# Substitutions in a minibinder against a DUF4279 domain-containing protein

The binder covers a surface formed mainly by β-strands on a DUF4279 domain-containing protein from Pseudomonadota. This surface offers an accessible stretch of strand backbone, several aromatic side chains, a pair of aspartates and a neighbouring hydrophobic loop.

Target sequence: MTNKALVYFALSGNDFEPDEVTRLIGVEPTSIRRKGVPTPVFSFWQFGSEEVVSDIVDIYEMSSALVFRLQAYEAKIANTKKLLKLDAVLQVVLWITADESKSTPAIGFEPEVITFLSNIGASVDIDTYRNVP

Starting design, 94 residues: SDDTYGGRPRLARIEDEQEHINDDGSIIKLDIIVEYYDDGDSLIVVFKIVGRAESGRSLETIRTRRIKREDFTDDIVQDVVDELIERIIDYLSQ

Co-folded model of the target and the binder:
């Protein structure tokens, strides 16, 4: 078994229409989720990469590629987040192999990614999953 | 762990079990533990979830959230649990 990773950018909030985010930013999301009753508590607008399954997983590369696709829209993303009072996050999801012969994922972010997230007021969240013996 | 989290007393520990049945009839069993710790105006909520497939494959995650008491609802906790379960099931079903 090998490592698996997913990186996406998300905007979330209690009461907003994801289609309005698409209109305001001008970027089609890869996924949306609408608030339910009683759950989900938040609606989401997500823009992400494909899952990567590889012996070598590099979060520097994945996050940089994602930000490269979004960087032209930075101001619109920041304005939309402020206007609709959303939370912004760069989400990293890692499924870490128990196979000791495989490399541990490289987890980190290039300065360009950090700058983009800071300008938007976005946080980073990292979820990990691992095999249990 | 024990009754504390970084010196914070534990207020509650909730244990639950669920089963997910895939389209092919295979079963994933989920053990869910949620612990609540006192942090003054906030709660520290620790989620530990283990999924086990019939194949012998298993997956676990541990996640911690700080939630202000004024913002806390059971639905927020359930939302996190549902998200973590979904990711475990998705992985174990492939």

The binder's fourth strand runs along target residues Asp125 to Val132, while its first helix reaches from target Val41 to Tyr129 and Trp95. All structures here are models, and the effects on binding are computed estimates that no experiment has tested. Each mutant is compared with the baseline, the best design up to that point. Substituted residues always belong to the binder.

## 1. Ile76→Leu and Asp79→Ala

In the helix, Ile76 rests on target Val41, while Asp79 touches target Pro40 and Val41 and hydrogen-bonds to the Val41 backbone. Predicted affinity is essentially unchanged, and the baseline stays. Both new side chains contact target Phe42 instead, and binder Asp75 picks up Val41, so the new contacts may offset those lost.

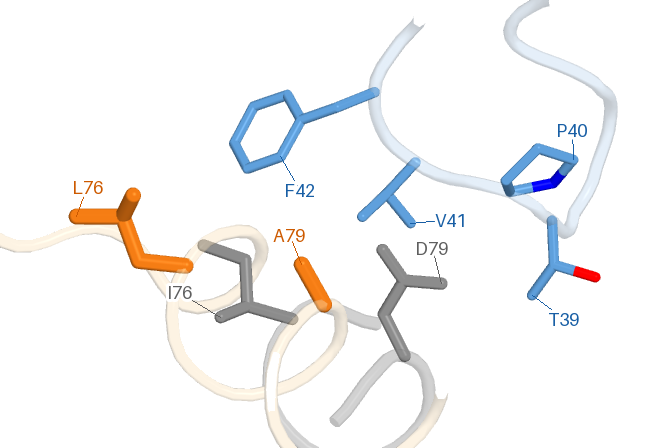
Ile76→Leu and Asp79→Ala near target Pro40, Val41 and Phe42, with old side chains in gray, new ones in orange and target residues in blue. The close-ups each come from a single predicted structure, whose polar contacts are dashed; only those that persist from model to model count as bonds in the text.

## 2. Tyr91→His

Tyr91, further along the helix, lies against target Met1, Lys4 and Trp95. Histidine leaves predicted affinity about the same and is not kept. Its smaller ring retains the Trp95 contact and hydrogen-bonds to Lys4, which may compensate for losing Met1.

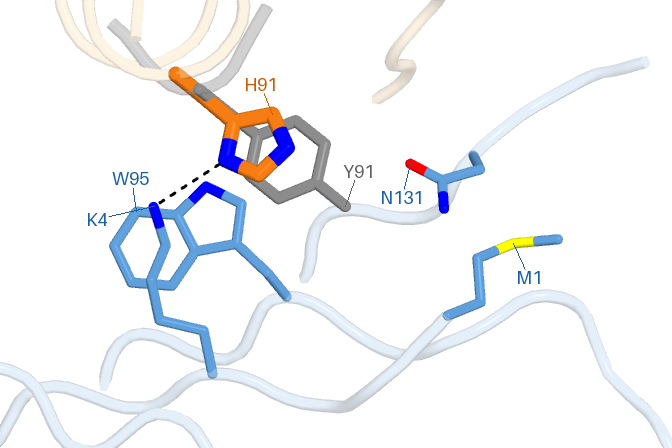
Tyr91→His beside target Met1, Lys4 and Trp95.

## 3. Thr61→Arg and Arg63→Met

On the strand, Thr61 hydrogen-bonds to the backbone of target Thr128 and touches Tyr129, while Arg63 forms salt bridges with target Asp125 and Asp127. Predicted affinity decreases sharply, and the pair is discarded. The mutant cannot be placed reliably on the target. Crowding at position 61 and loss of charge at 63 are both plausible causes, but their effects cannot be separated.

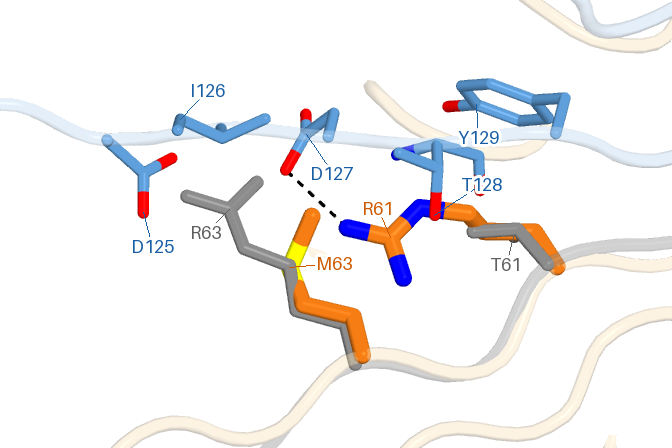
Thr61→Arg and Arg63→Met with target residues Asp125 through Tyr129.

## 4. Thr61→Leu

Here Thr61 alone changes, giving up the hydroxyl that bonds to the backbone of target Thr128. The result is a decrease in predicted affinity, so threonine stays. The modelled binding arrangement is again uncertain. Leucine is larger and its side chain cannot hydrogen-bond, suggesting that size, polarity or both matter here.

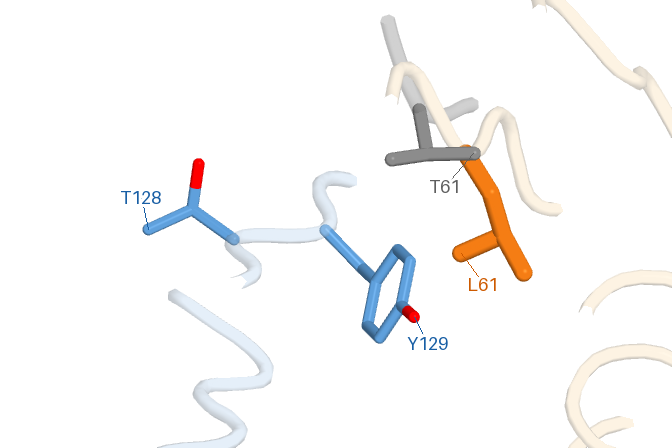
Thr61→Leu with target Thr128 and Tyr129.

## 5. Asp79→Ser

Asp79 meets the target loop at Pro40 and Val41. With serine, predicted affinity holds level, and the baseline is retained. Serine preserves the hydrogen bond to the Val41 backbone, and binder Gln78 and Asp82 gain contacts with target Thr39. As with alanine, the negative charge appears dispensable.

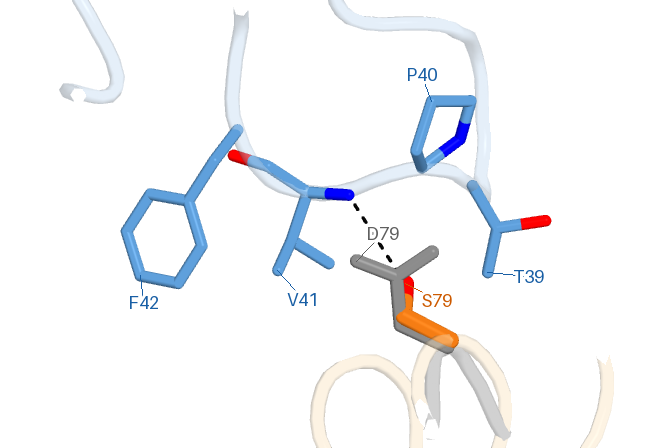
Asp79→Ser beside target Thr39, Pro40 and Val41.

## 6. Ile88→Ala and Asp90→Trp

Helix residue Ile88 sits against target Tyr129, whereas Asp90 has no consistent partner on the target. Predicted affinity decreases, and neither substitution is kept. No dependable bound structure emerges. Shortening Ile88 probably removes useful hydrophobic packing, although the bulky tryptophan could also be responsible.

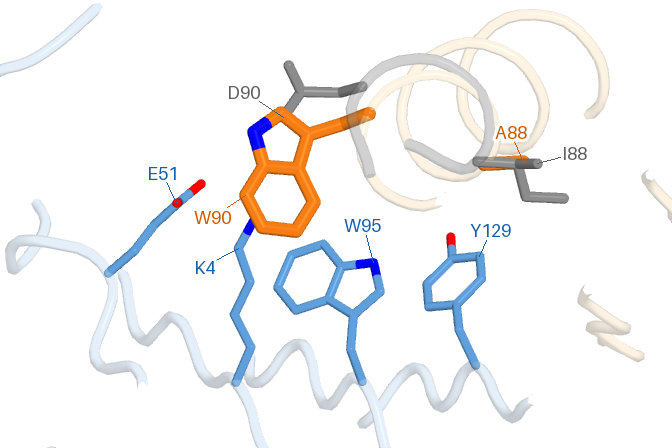
Ile88→Ala and Asp90→Trp, overlaid on the baseline pose, with target Lys4, Glu51, Trp95 and Tyr129.

## 7. Arg63→Lys

Arg63 pairs its charge with target Asp125 and Asp127. Lysine increases predicted affinity, and this mutant becomes the baseline. The salt bridges persist, while binder Asp75 gains a contact with target Thr39 and binder Arg87 a hydrogen bond to target Tyr129. The more compact charged group may let the interface settle better, though the contacts at position 63 do not themselves explain the gain.

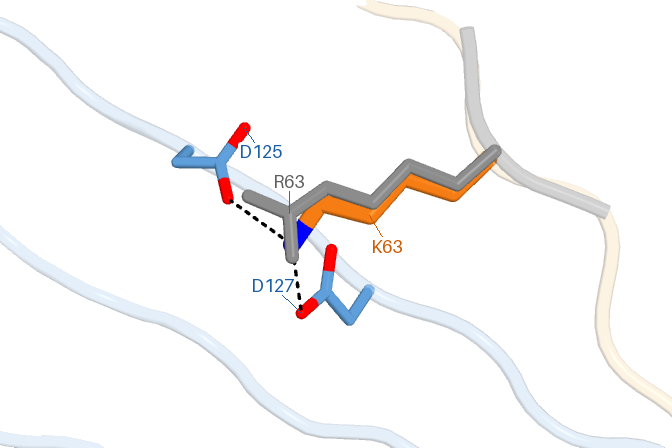
Arg63→Lys facing target Asp125 and Asp127.

## 8. Leu84→Val

Leu84 extends from the helix onto target Tyr129. There is no appreciable change in predicted affinity, and leucine stays. Valine still reaches the ring, so a smaller hydrophobic residue seems sufficient, even though binder Lys63 loses its salt bridge to target Asp125 and binder Arg87 its bond to Tyr129.

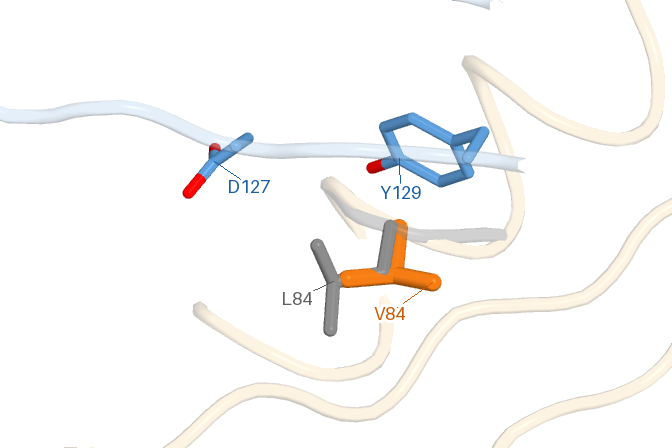
Leu84→Val near target Asp127 and Tyr129.

## 9. Ser58→Asn and Leu59→Phe

Ser58 pairs backbone to backbone with target Val132, and Leu59 lies among target Trp95, Tyr129, Arg130 and Asn131. Together the substitutions decrease predicted affinity and are dropped. Asn58 adds hydrogen bonds to target Asn131 and Pro133, and Phe59 trades Trp95 for target Met1. Elsewhere, binder Arg87 and Tyr91 lose hydrogen bonds, and binder Asp90 approaches the like-charged target Glu51. The larger ring may displace the helix, but neither substitution is tested alone.

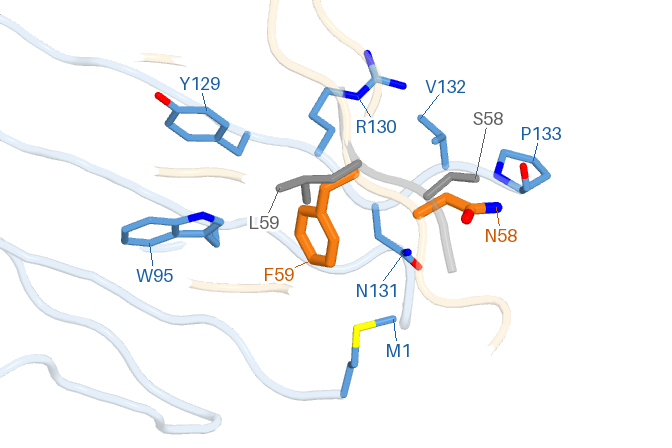
Ser58→Asn and Leu59→Phe with target Met1, Trp95 and Tyr129 through Pro133.

## 10. Arg57→Trp and Thr61→Leu

Strand residue Arg57 only grazes target Met1, while Thr61 engages the target's Thr128 backbone and Tyr129 ring. A large decrease in predicted affinity follows, leaving the baseline in place. Trp57 rests on Met1, and Leu61 keeps the Tyr129 contact without the hydrogen bond. Given mutant 4, leucine probably accounts for at least part of the loss.

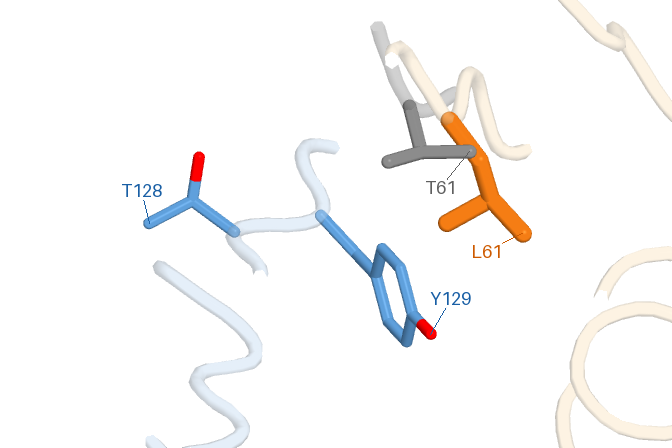
Thr61→Leu beside target Thr128 and Tyr129.

## 11. Arg57→Ile and Glu83→Arg

Arg57 has only a marginal contact with target Met1, and helix residue Glu83 sits close to target Asp127, another negative charge. Predicted affinity increases, and both substitutions enter the baseline. Arg83 lies against target Phe44 and hydrogen-bonds to target Gln91, whereas Ile57 merely brushes target Asn131. Relief of charge repulsion is a likely explanation, although a contribution from Ile57 cannot be excluded.

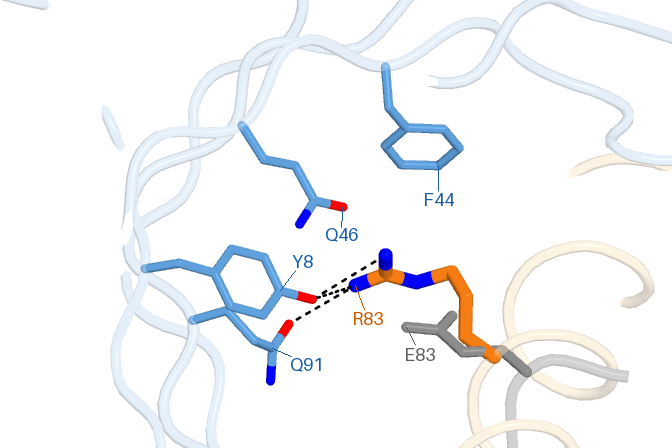
Glu83→Arg among target Tyr8, Phe44, Gln46 and Gln91.

## 12. Asp79→Phe

In this baseline, Asp79 touches target Phe42. Predicted affinity remains about the same with phenylalanine, which is not adopted. The ring spreads over target Val41, Phe42 and Phe44, a chemically reasonable match, and the contacts do not reveal why this brings no benefit.

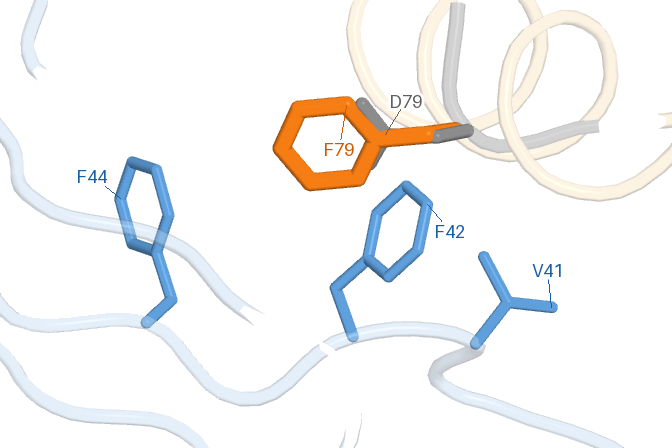
Asp79→Phe with target Val41, Phe42 and Phe44.

## 13. Leu59→Glu

Leu59 now contacts target Tyr129 and Arg130. Glutamate decreases predicted affinity, so leucine is retained. Glu59 hydrogen-bonds to target Trp95 and still touches Tyr129, but binder Ser58 loses its backbone bond to target Asn131. Stripping water from a carboxylate in this aromatic setting probably costs more than the new bond returns.

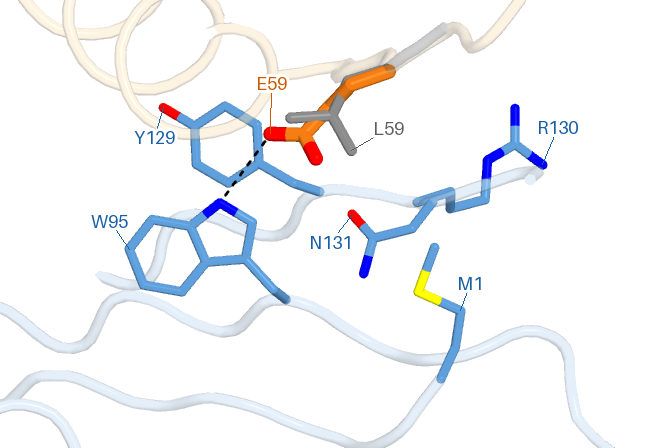
Leu59→Glu near target Trp95, Tyr129, Arg130 and Asn131.

## 14. Thr61→Tyr

Thr61 lies next to target Tyr129, bonded to the backbone of target Thr128. With tyrosine, predicted affinity decreases greatly, and the baseline stands. The new side chain contacts target Asp127, Thr128 and Tyr129 and hydrogen-bonds to Asp127, but the bond to the backbone is gone. Like the arginine and leucine mutants, this suggests that the site needs a short side chain with a hydroxyl close to the main chain.

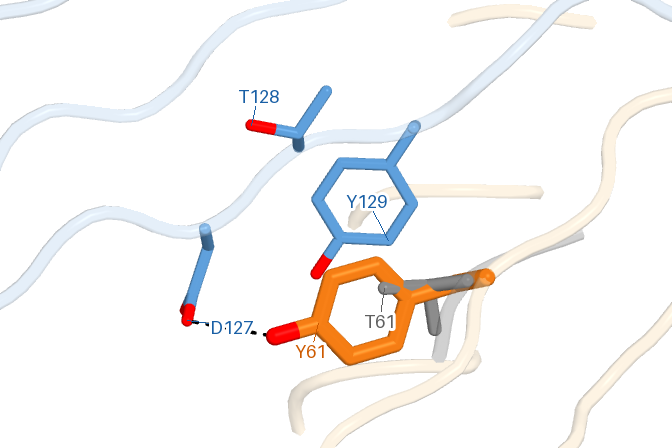
Thr61→Tyr against target Asp127, Thr128 and Tyr129.

## 15. Ser58→Ala and Arg87→Asn

The backbone of Ser58 bonds to target Asn131. From the helix, Arg87 hydrogen-bonds to target Tyr8, forms a salt bridge with Asp127 and lies across Val93, Trp95 and Tyr129. The pair increases predicted affinity and is carried forward. Ala58 pairs with the backbone of target Val132. Asn87 touches Trp95 and Tyr129, hydrogen-bonding to the former through its backbone and to the latter through its side chain. Binder Lys63 also gains a bond to the backbone of target Ile126. A closer fit may outweigh the lost salt bridge, but neither substitution can be credited alone.

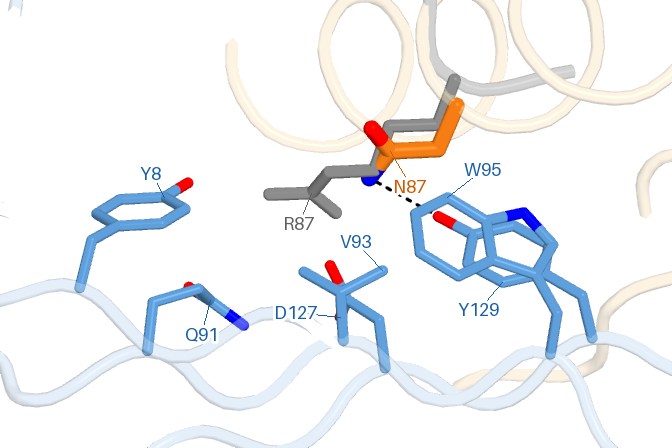
Arg87→Asn among target Tyr8, Val93, Trp95, Asp127 and Tyr129.

## 16. Asp75→Phe and Ile88→Tyr

Within the helix, Asp75 touches target Val41 and Phe42, and Ile88 touches target Tyr129. Predicted affinity decreases steeply, and both are reverted. Phe75 keeps only Phe42, and Tyr88 still meets Tyr129, but binder Lys63, Arg83 and Leu84 lose packing against the target. One or both rings may keep the helix from seating closely.

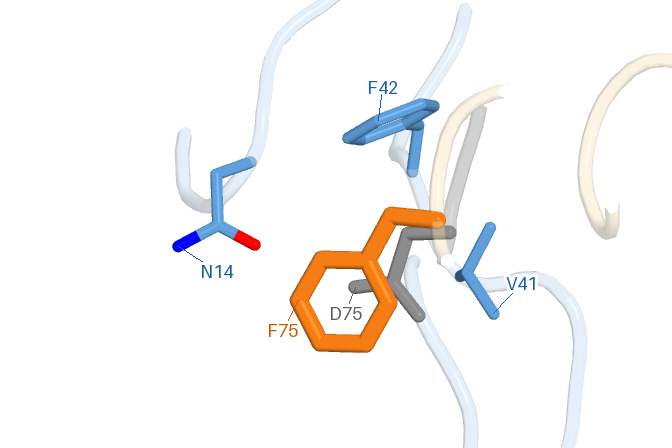
Asp75→Phe near target Asn14, Val41 and Phe42.

## 17. Asp79→Phe

Asp79 still rests on target Phe42 in the baseline that carries Ala58 and Asn87. Predicted affinity is effectively unaltered, and aspartate stays. Phenylalanine adds a contact with target Phe44, but the similar results for alanine, serine and phenylalanine suggest that side-chain identity matters little here.

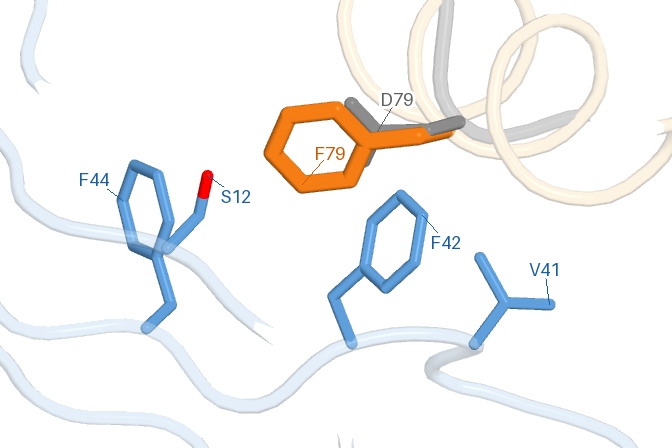
Asp79→Phe with target Ser12, Val41, Phe42 and Phe44.

## The best design and what the target favors

Mutant 15 ranks highest, with a large increase in predicted affinity over the start and a confidently modelled interface. It carries Arg57→Ile, Ser58→Ala, Arg63→Lys, Glu83→Arg and Arg87→Asn.

Final sequence: SDDTYGGRPRLARIEDEQEHINDDGSIIKLDIIVEYYDDGDSLIVVFKIVGRAESGIALETIKTRRIKREDFTDDIVQDVVDRLIENIIDYLSQ

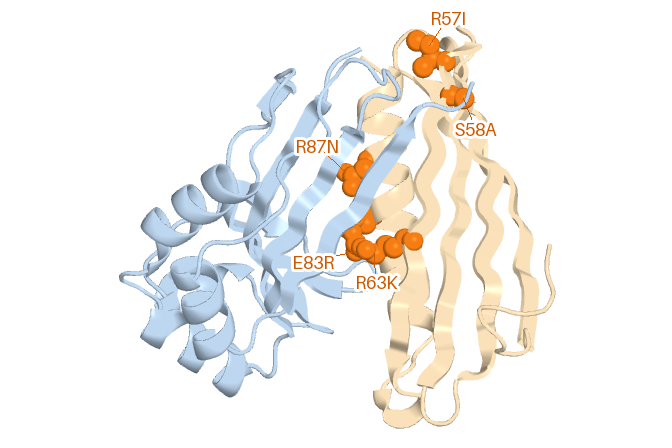
The whole final complex, with the target in pale blue, the binder in pale orange and side chains that differ from the start as orange spheres.

The predictions favor a binder strand whose backbone at positions 58 and 60 pairs with target Val132 and Arg130. Along it, they favor an aliphatic leucine at 59, threonine at 61 to bond with the target's Thr128 backbone, and lysine over arginine at 63, facing target Asp125 and Asp127. Binder Arg83 also forms salt bridges with these aspartates in the final model, consistent with a preference for positive charge there.

On the helix, the favored arrangement surrounds target Tyr129 and Trp95 with leucine or valine at 84, asparagine at 87, isoleucine at 88 and tyrosine or histidine at 91. The preferences at 58, 83, 87 and 88 rest on paired substitutions and are less certain. Binder positions 76 and 79, near target Val41 and Phe42, tolerate the changes tried without gaining from them.

The predictions disfavor larger side chains at binder position 61, negative charge at 59 and probably 83, and possibly phenylalanine at 59 or a marked size change at 88. Added aromatic bulk brings no predicted gain in this series, where preserving backbone hydrogen bonds and complementing the target's acidic pair appear to matter more.